Student: How does a nanobody grip a site that mixes oily side chains, charged groups and the backbone of a strand?

Tutor: It has to cover the oily parts while giving partners to the polar groups it takes out of water. That is the problem on this target, a bacterial PqqD family protein. The structures and binding effects here are computed rather than measured, so they may be mistaken.

Student: The target sequence is: MAILPMPQTALVLVADVSVIFRSDANGGGVLYHPGSDRAYSVNQLGASIWMLLRKEISSGEIISQMQASLSPDNPPSLREDVEAFLASLVENELAHASE

The starting nanobody is: DVQLVESGGGLVHPGGSLRLSCAASGRTDSIRSDGWFRQAPGKDREFVAAILANGVFTYYADSVQGRFTISRDNDKNSVYLQMNSLKPEDTAVYYCAASERVRRLYREEDYEYWGRGTQVTVSS

Predicted structure:
Amino acid sequence: MAILPMPQTALVLVADVSVIFRSDANGGGVLYHPGSDRAYSVNQLGASIWMLLRKEISSGEIISQMQASLSPDNPPSLREDVEAFLASLVENELAHASE
Amino acid sequence: DVQLVESGGGLVHPGGSLRLSCAASGRTDSIRSDGWFRQAPGKDREFVAAILANGVFTYYADSVQGRFTISRDNDKNSVYLQMNSLKPEDTAVYYCAASERVRRLYREEDYEYWGRGTQVTVSS
Repeated sequence: MAILPMPQTALVLVADVSVIFRSDANGGGVLYHPGSDRAYSVNQLGASIWMLLRKEISSGEIISQMQASLSPDNPPSLREDVEAFLASLVENELAHASE
Repeated sequence: DVQLVESGGGLVHPGGSLRLSCAASGRTDSIRSDGWFRQAPGKDREFVAAILANGVFTYYADSVQGRFTISRDNDKNSVYLQMNSLKPEDTAVYYCAASERVRRLYREEDYEYWGRGTQVTVSS
């Protein structure tokens, strides 16, 4: 029996159109969701992924582009890190799955 | 299971700083997010700060934004709360919390594991 239904990791994802991103000097930034009046901070990896979400893109393509960008020094946790971040964006209504 | 132990609390004057630590043990590789909550005497427990285990994503309560910084040391399975510019209203028992799932960061019901708390007192 599955205790934890796997959330759809999304076939295609895209940033919520209302979310405002402001980069900082360290390569990260702030995501502001005006509907909920909440501001979230992201590091360099999160900011890079956010830029890819400006248009519809699959989680697999995001991982592939990040792997290429970091090659050959890809951290072994990169896939898990990207997947966790994307899930958190969806859970907090900052991004949406596009079917 | 996961066990969480907070440390670093104490007495400090207004404007001072403290650094809280939360050491995790047990099935620590299952942790996906960490949070800090606090409870002042006679009040409900409230959200302070949260971070994804990989450090990519953080969130702060409005009352502490700009003064507190949450961080994680992946090698030590420890979460920290750097508290600067402390005010008397920051006086509370501070609890660290952890979840095995990626959840909404600010909801206490989304955290499965809790420490026993550490007292922070800000007083002249």

Numbering runs sequentially along each chain, with no antibody scheme. How do they meet?

Tutor: The binder's CDR2 loop does much of the touching. Its Val56 and Thr58 form backbone hydrogen bonds with target Asn43 and Ser41, and its Phe57 lies between a strand and a helix. CDR3 reaches that helix and target Arg38, while Arg32 in CDR1 forms a salt bridge with target Glu80.

Student: Each candidate carries binder mutations and is compared with the incumbent, the best design so far. What does Asn54→Ser do in CDR2?

Tutor: The modelled interaction gets stronger. Asparagine rests against target Asp81 and hydrogen-bonds to its backbone; serine keeps only the packing. A smaller residue may simply fit better beside this helix. This candidate becomes the incumbent.

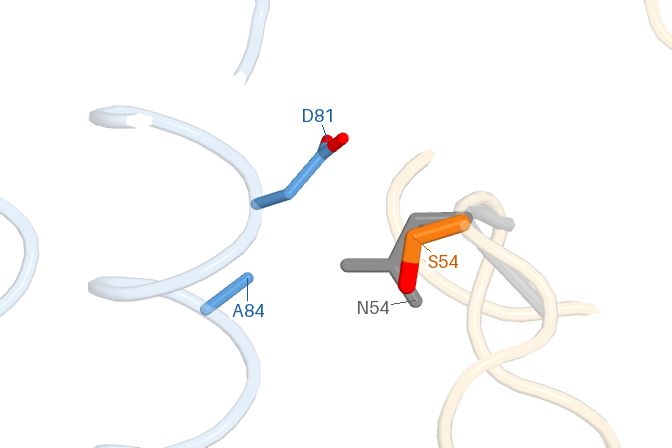
Asn54→Ser beside target Asp81 and Ala84, with the old side chain gray, the new one orange and target residues blue. Only one of the repeated predictions is pictured each time, with dashes for its possible hydrogen bonds; the discussion ignores those that don't recur across predictions.

Student: What about Leu52→Asp/Val102→Leu?

Tutor: That is a large predicted loss. Leu52 in CDR2 touches target Ser88, and Val102 in CDR3 sits on target Ala84, Ala87 and Ser88. The candidate has no reliable binding position, and this pair alone cannot tell us which mutation is responsible.

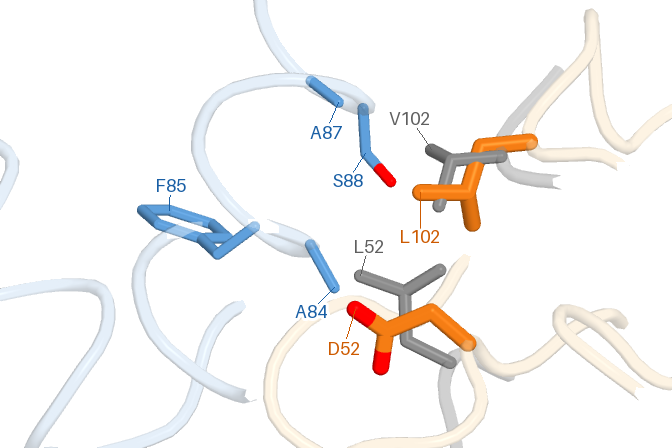
Leu52→Asp/Val102→Leu near target Ala84, Phe85, Ala87 and Ser88.

Student: And Val56→Phe?

Tutor: It comes out behind in the prediction. Valine touches target Asn43, Leu45 and Phe85. The ring gives up packing on Asn43 but reaches Ile49, Asp81 and Val82. The backbone bond survives, and binder Gly55 adds another to Asn43, so the contacts don't explain the setback.

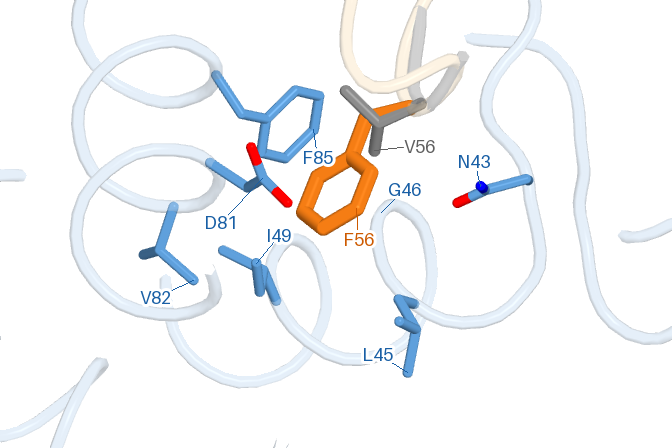
Val56→Phe among target Asn43, Leu45, Ile49, Asp81, Val82 and Phe85.

Student: Does Arg103→Ser matter in CDR3?

Tutor: The prediction is essentially unchanged. Either side chain only grazes target Ser88, Glu91 and Asn92, so the positive charge seems to contribute little. The incumbent stays.

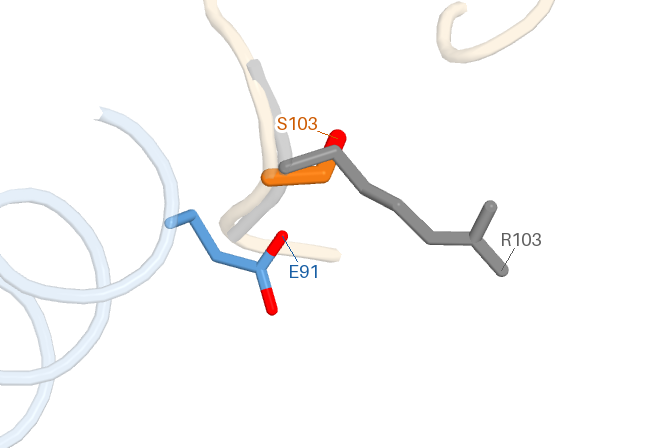
Arg103→Ser near target Glu91.

Student: What about reversing a CDR3 charge with Glu100→Arg?

Tutor: It comes out about level in the prediction. Neither residue makes lasting contact with the target, and Glu100 is retained.

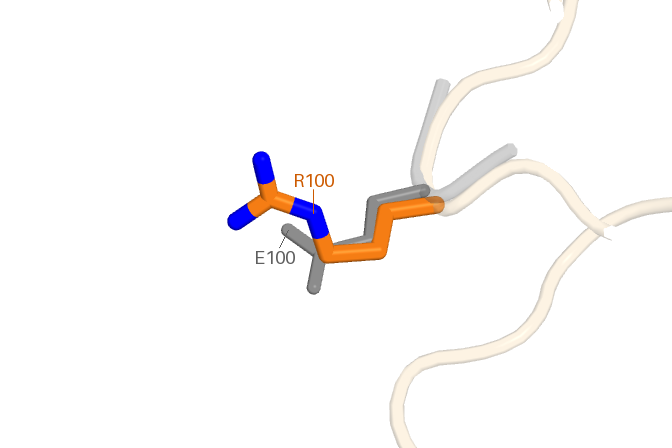
Glu100→Arg, with no target residue close enough to draw.

Student: How does Val56→Phe/Tyr106→Glu fare?

Tutor: The modelled interaction gets weaker. Phe56 sits as before. In CDR3, Glu106 replaces tyrosine's packing on target Arg38 with a salt bridge. Meanwhile binder Arg104 loses its salt bridge to target Glu93, hydrogen-bonds to Asn92 and approaches the like-charged Arg38. Phe56 alone also trails, so glutamate's share is unclear.

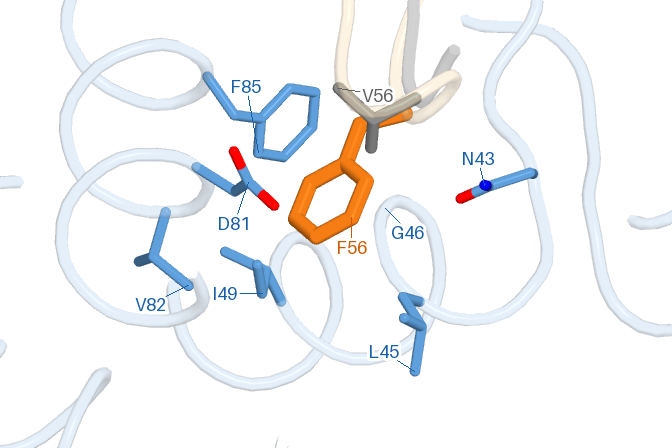
The Val56→Phe part of the pair, near target Leu45, Ile49 and Phe85.

Student: And Asp110→Glu, also in CDR3?

Tutor: It is predicted to destabilize the complex greatly. Neither residue steadily touches the target. Elsewhere, binder Val102 leaves target Ala87, and binder Asp62 nears the like-charged target Asp37. A shifted loop is possible, but these changes hardly explain so large an effect.

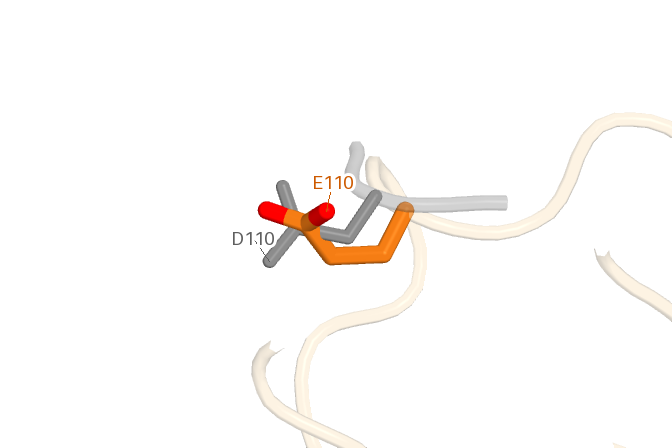
Asp110→Glu, with no target residue within drawing range.

Student: What happens with Arg104→Gly?

Tutor: There is a large predicted loss. Arginine lies against target Glu91, hydrogen-bonds to its backbone and pairs with Glu93. With glycine, the nanobody finds no dependable placement. Losing those contacts, loosening CDR3, or both could be the cause.

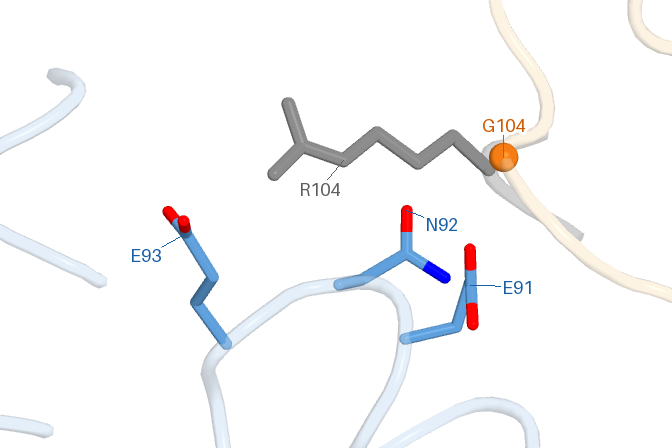
Arg104→Gly laid onto the incumbent's pose, near target Glu91, Asn92 and Glu93.

Student: And Tyr106→Leu?

Tutor: It falls far behind in the prediction, and its position on the target becomes uncertain. Tyrosine packs against target Arg38, and a flat ring plausibly suits arginine's flat, charged tip better than branched leucine does.

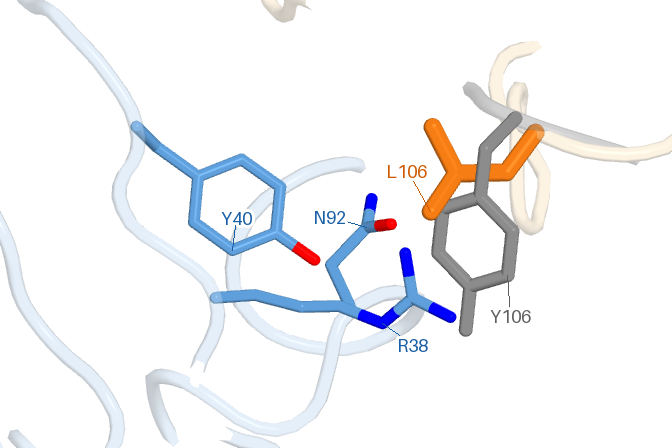
Tyr106→Leu laid onto the incumbent's pose, near target Arg38, Tyr40 and Asn92.

Student: What does Val56→Phe/Thr58→Met give?

Tutor: A predicted gain. Phe56 again reaches target Ile49, Asp81 and Val82, and binder Gly55 bonds to Asn43. Met58 keeps threonine's backbone bond to target Ser41 and adds packing on Ser41 and Val42. Since Phe56 alone trails, methionine makes the difference, perhaps by securing the loop along the strand, though it isn't tested without Phe56. Both mutations join Ser54 in the incumbent.

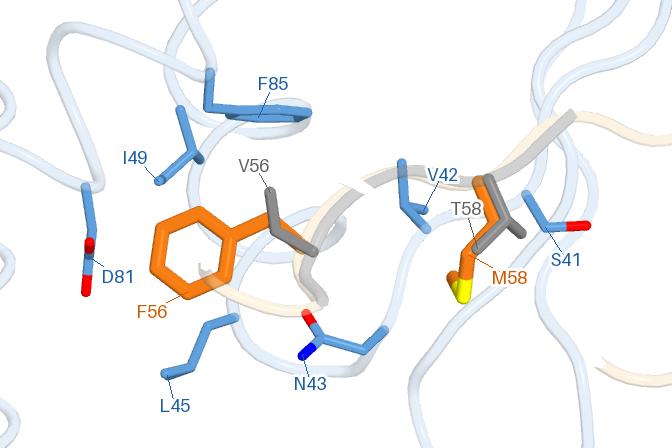
Val56→Phe/Thr58→Met against target Ser41, Val42, Asn43, Leu45, Ile49 and Phe85.

Student: What about Val102→Leu by itself?

Tutor: The modelled interaction gets weaker. Valine covers target Ala84, Ala87 and Ser88, whereas leucine touches only Ala84. The longer side chain apparently sits less well on this shallow helix surface.

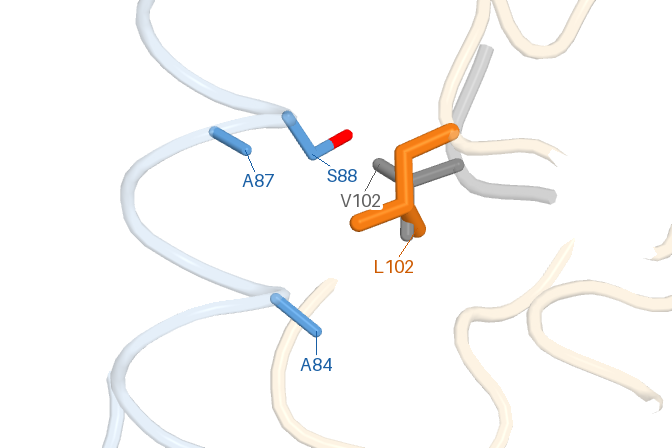
Val102→Leu facing target Ala84, Ala87 and Ser88.

Student: And Gly55→Tyr/Leu105→Ile?

Tutor: The pair is predicted to destabilize the complex severely, leaving no trustworthy pose. Gly55 supplies a backbone bond to target Asn43, while Leu105 in CDR3 merely brushes target Ser88 and Asn92. Tyrosine may crowd the CDR2 turn, but the mutations aren't separated.

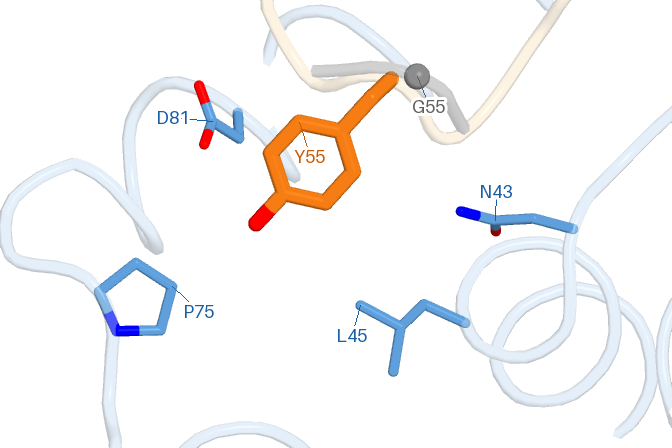
The Gly55→Tyr part of the pair, near target Asn43, Leu45, Pro75 and Asp81.

Student: How about Ser54→Thr/Tyr106→Gln?

Tutor: It comes out far behind in the prediction. Threonine touches target Asp81 as serine does, but glutamine only skims target Arg38 and Asn92. Losing the ring is a plausible cause, given the leucine result, although threonine may contribute.

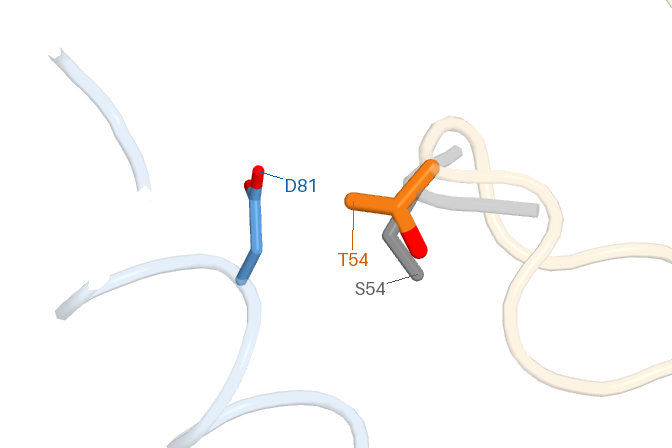
The Ser54→Thr part of the pair, beside target Asp81.

Student: And Ser54→Glu?

Tutor: That brings a predicted loss. Serine rests on target Asp81, while glutamate makes only glancing contact with it and Asn43. Binder Leu52 and Ala53 pick up helix contacts, but Met58 loses target Val42. A long, acidic side chain probably fits poorly beside an aspartate.

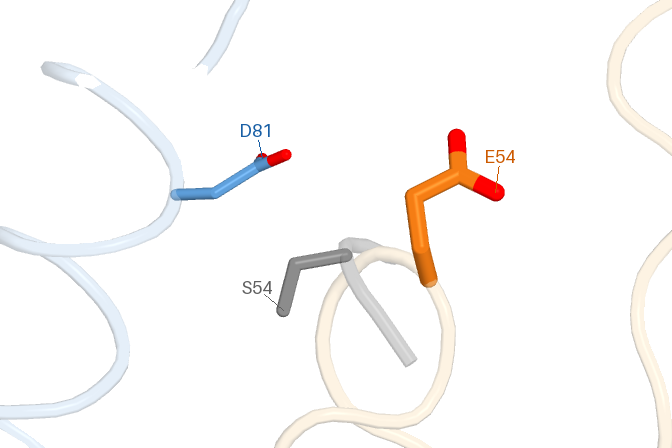
Ser54→Glu beside target Asp81.

Student: What does Phe56→Lys do?

Tutor: The modelled interaction gets much weaker, with no convincing arrangement of the complex. The ring occupies a largely oily pocket lined by target Leu45, Ile49, Val82 and Phe85. Burying lysine's charge there is probably costly, even with target Asp81 nearby.

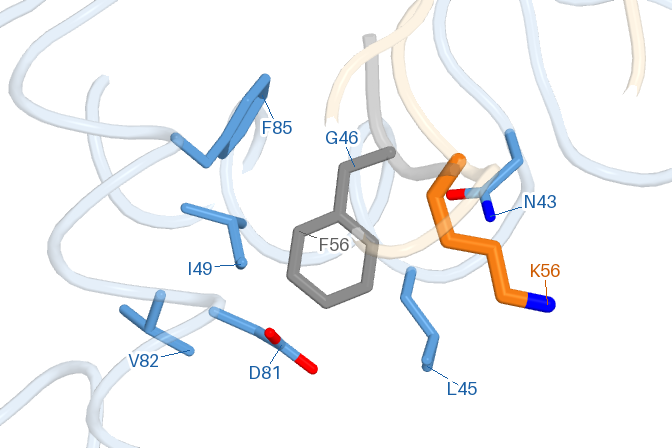
Phe56→Lys laid onto the incumbent's pose, among target Leu45, Ile49, Asp81, Val82 and Phe85.

Student: And next door, Phe57→Tyr?

Tutor: A large predicted loss follows. Both rings contact target Tyr40, Phe85, Leu89 and Leu94. Tyrosine adds a hydrogen bond to Asn92 but loses Ser88, and binder Val102 slips off target Ala87. Accommodating the hydroxyl seems to cost more than its bond repays.

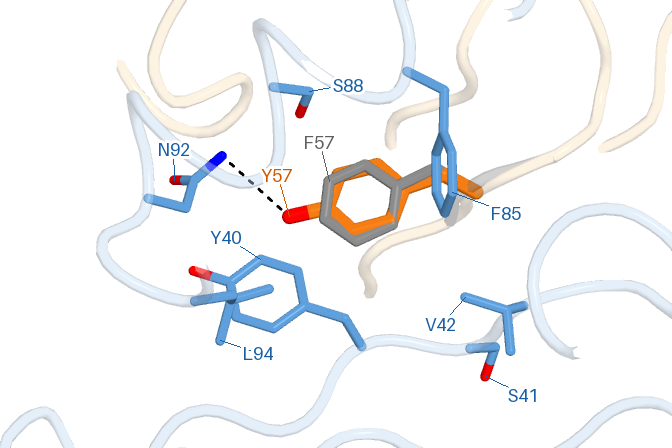
Phe57→Tyr among target Tyr40, Phe85, Ser88, Asn92 and Leu94.

Student: What about Leu52→Asp by itself?

Tutor: It is predicted to stabilize the complex greatly. Leucine packs against target Phe85 and Ser88; aspartate gives up Phe85 but hydrogen-bonds to Ser88, whose hydroxyl suits a carboxylate. Binder Ser54 now touches target Phe85, and Phe56 gains Asn43 and Gly46 while losing Val82. Binder Val102 leaves target Ala84 and Ala87. The new bond and resettled loop plausibly explain the gain. The earlier loss with Asp52 may reflect its partner Leu102, or the absence of Phe56 and Met58. Asp52 enters the incumbent.

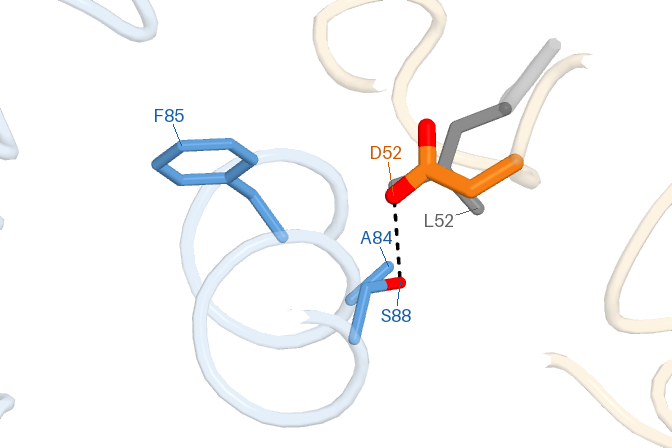
Leu52→Asp near target Ala84, Phe85 and Ser88.

Student: And Met58→Leu/Tyr59→Gln in CDR2?

Tutor: The modelled interaction gets weaker. Leu58 holds target Ser41 but misses Val42. Gln59 keeps target Tyr40, losing tyrosine's hydrogen bond to Arg38 and packing on Arg38 and Ala39. Binder Gly55 and Tyr60 also lose contacts, though Arg104 regains target Glu91 and Glu93. The hold on the strand looks poorer, but neither mutation can be singled out.

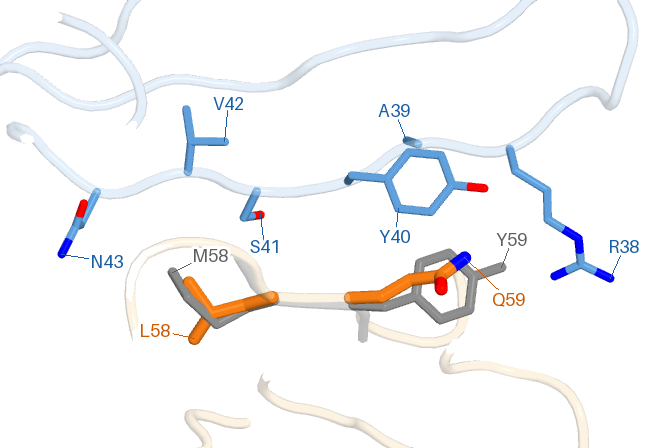
Met58→Leu/Tyr59→Gln along target Arg38, Ala39, Tyr40, Ser41 and Val42.

Student: Which design is best overall?

Tutor: The one carrying Leu52→Asp/Asn54→Ser/Val56→Phe/Thr58→Met. It comes out far ahead of the start in the prediction, with a confidently modelled interface.

Its sequence is: DVQLVESGGGLVHPGGSLRLSCAASGRTDSIRSDGWFRQAPGKDREFVAAIDASGFFMYYADSVQGRFTISRDNDKNSVYLQMNSLKPEDTAVYYCAASERVRRLYREEDYEYWGRGTQVTVSS

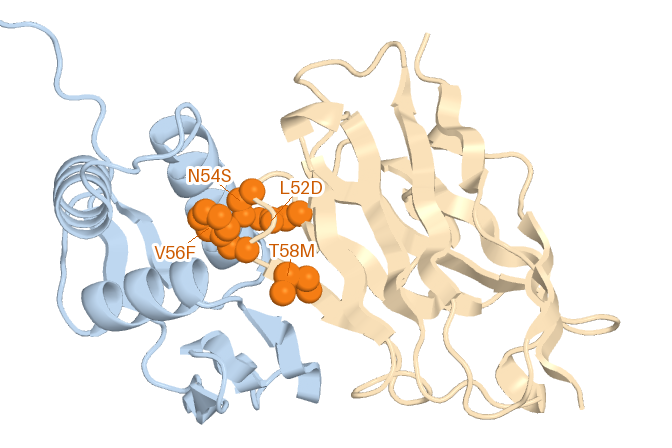
The whole final complex, with the target pale blue, the binder pale orange and side chains that differ from the start as orange spheres.

Student: So what does this target want from a binder?

Tutor: The predictions favor a CDR2 whose backbone bonds to target Ser41 and Asn43. On that loop they favor Asp52 for target Ser88, a small Ser54 beside target Asp81, and Phe57 without a hydroxyl. Phe56 suits the oily pocket when accompanied by Met58, which reaches target Val42. The binder's Gly55 and Tyr59 are prudent to keep, though each is changed only in a pair.

In CDR3, they favor compact Val102 on the helix and Tyr106 against target Arg38. Binder Arg104 and Asp110 are also worth retaining, although neither is a steady contact in the final model, while positions 100 and 103 tolerate the substitutions tried. The predictions argue against a positive charge at binder position 56, a long acid at 54, extra length at 102, and assuming that any added hydrogen bond or salt bridge will help.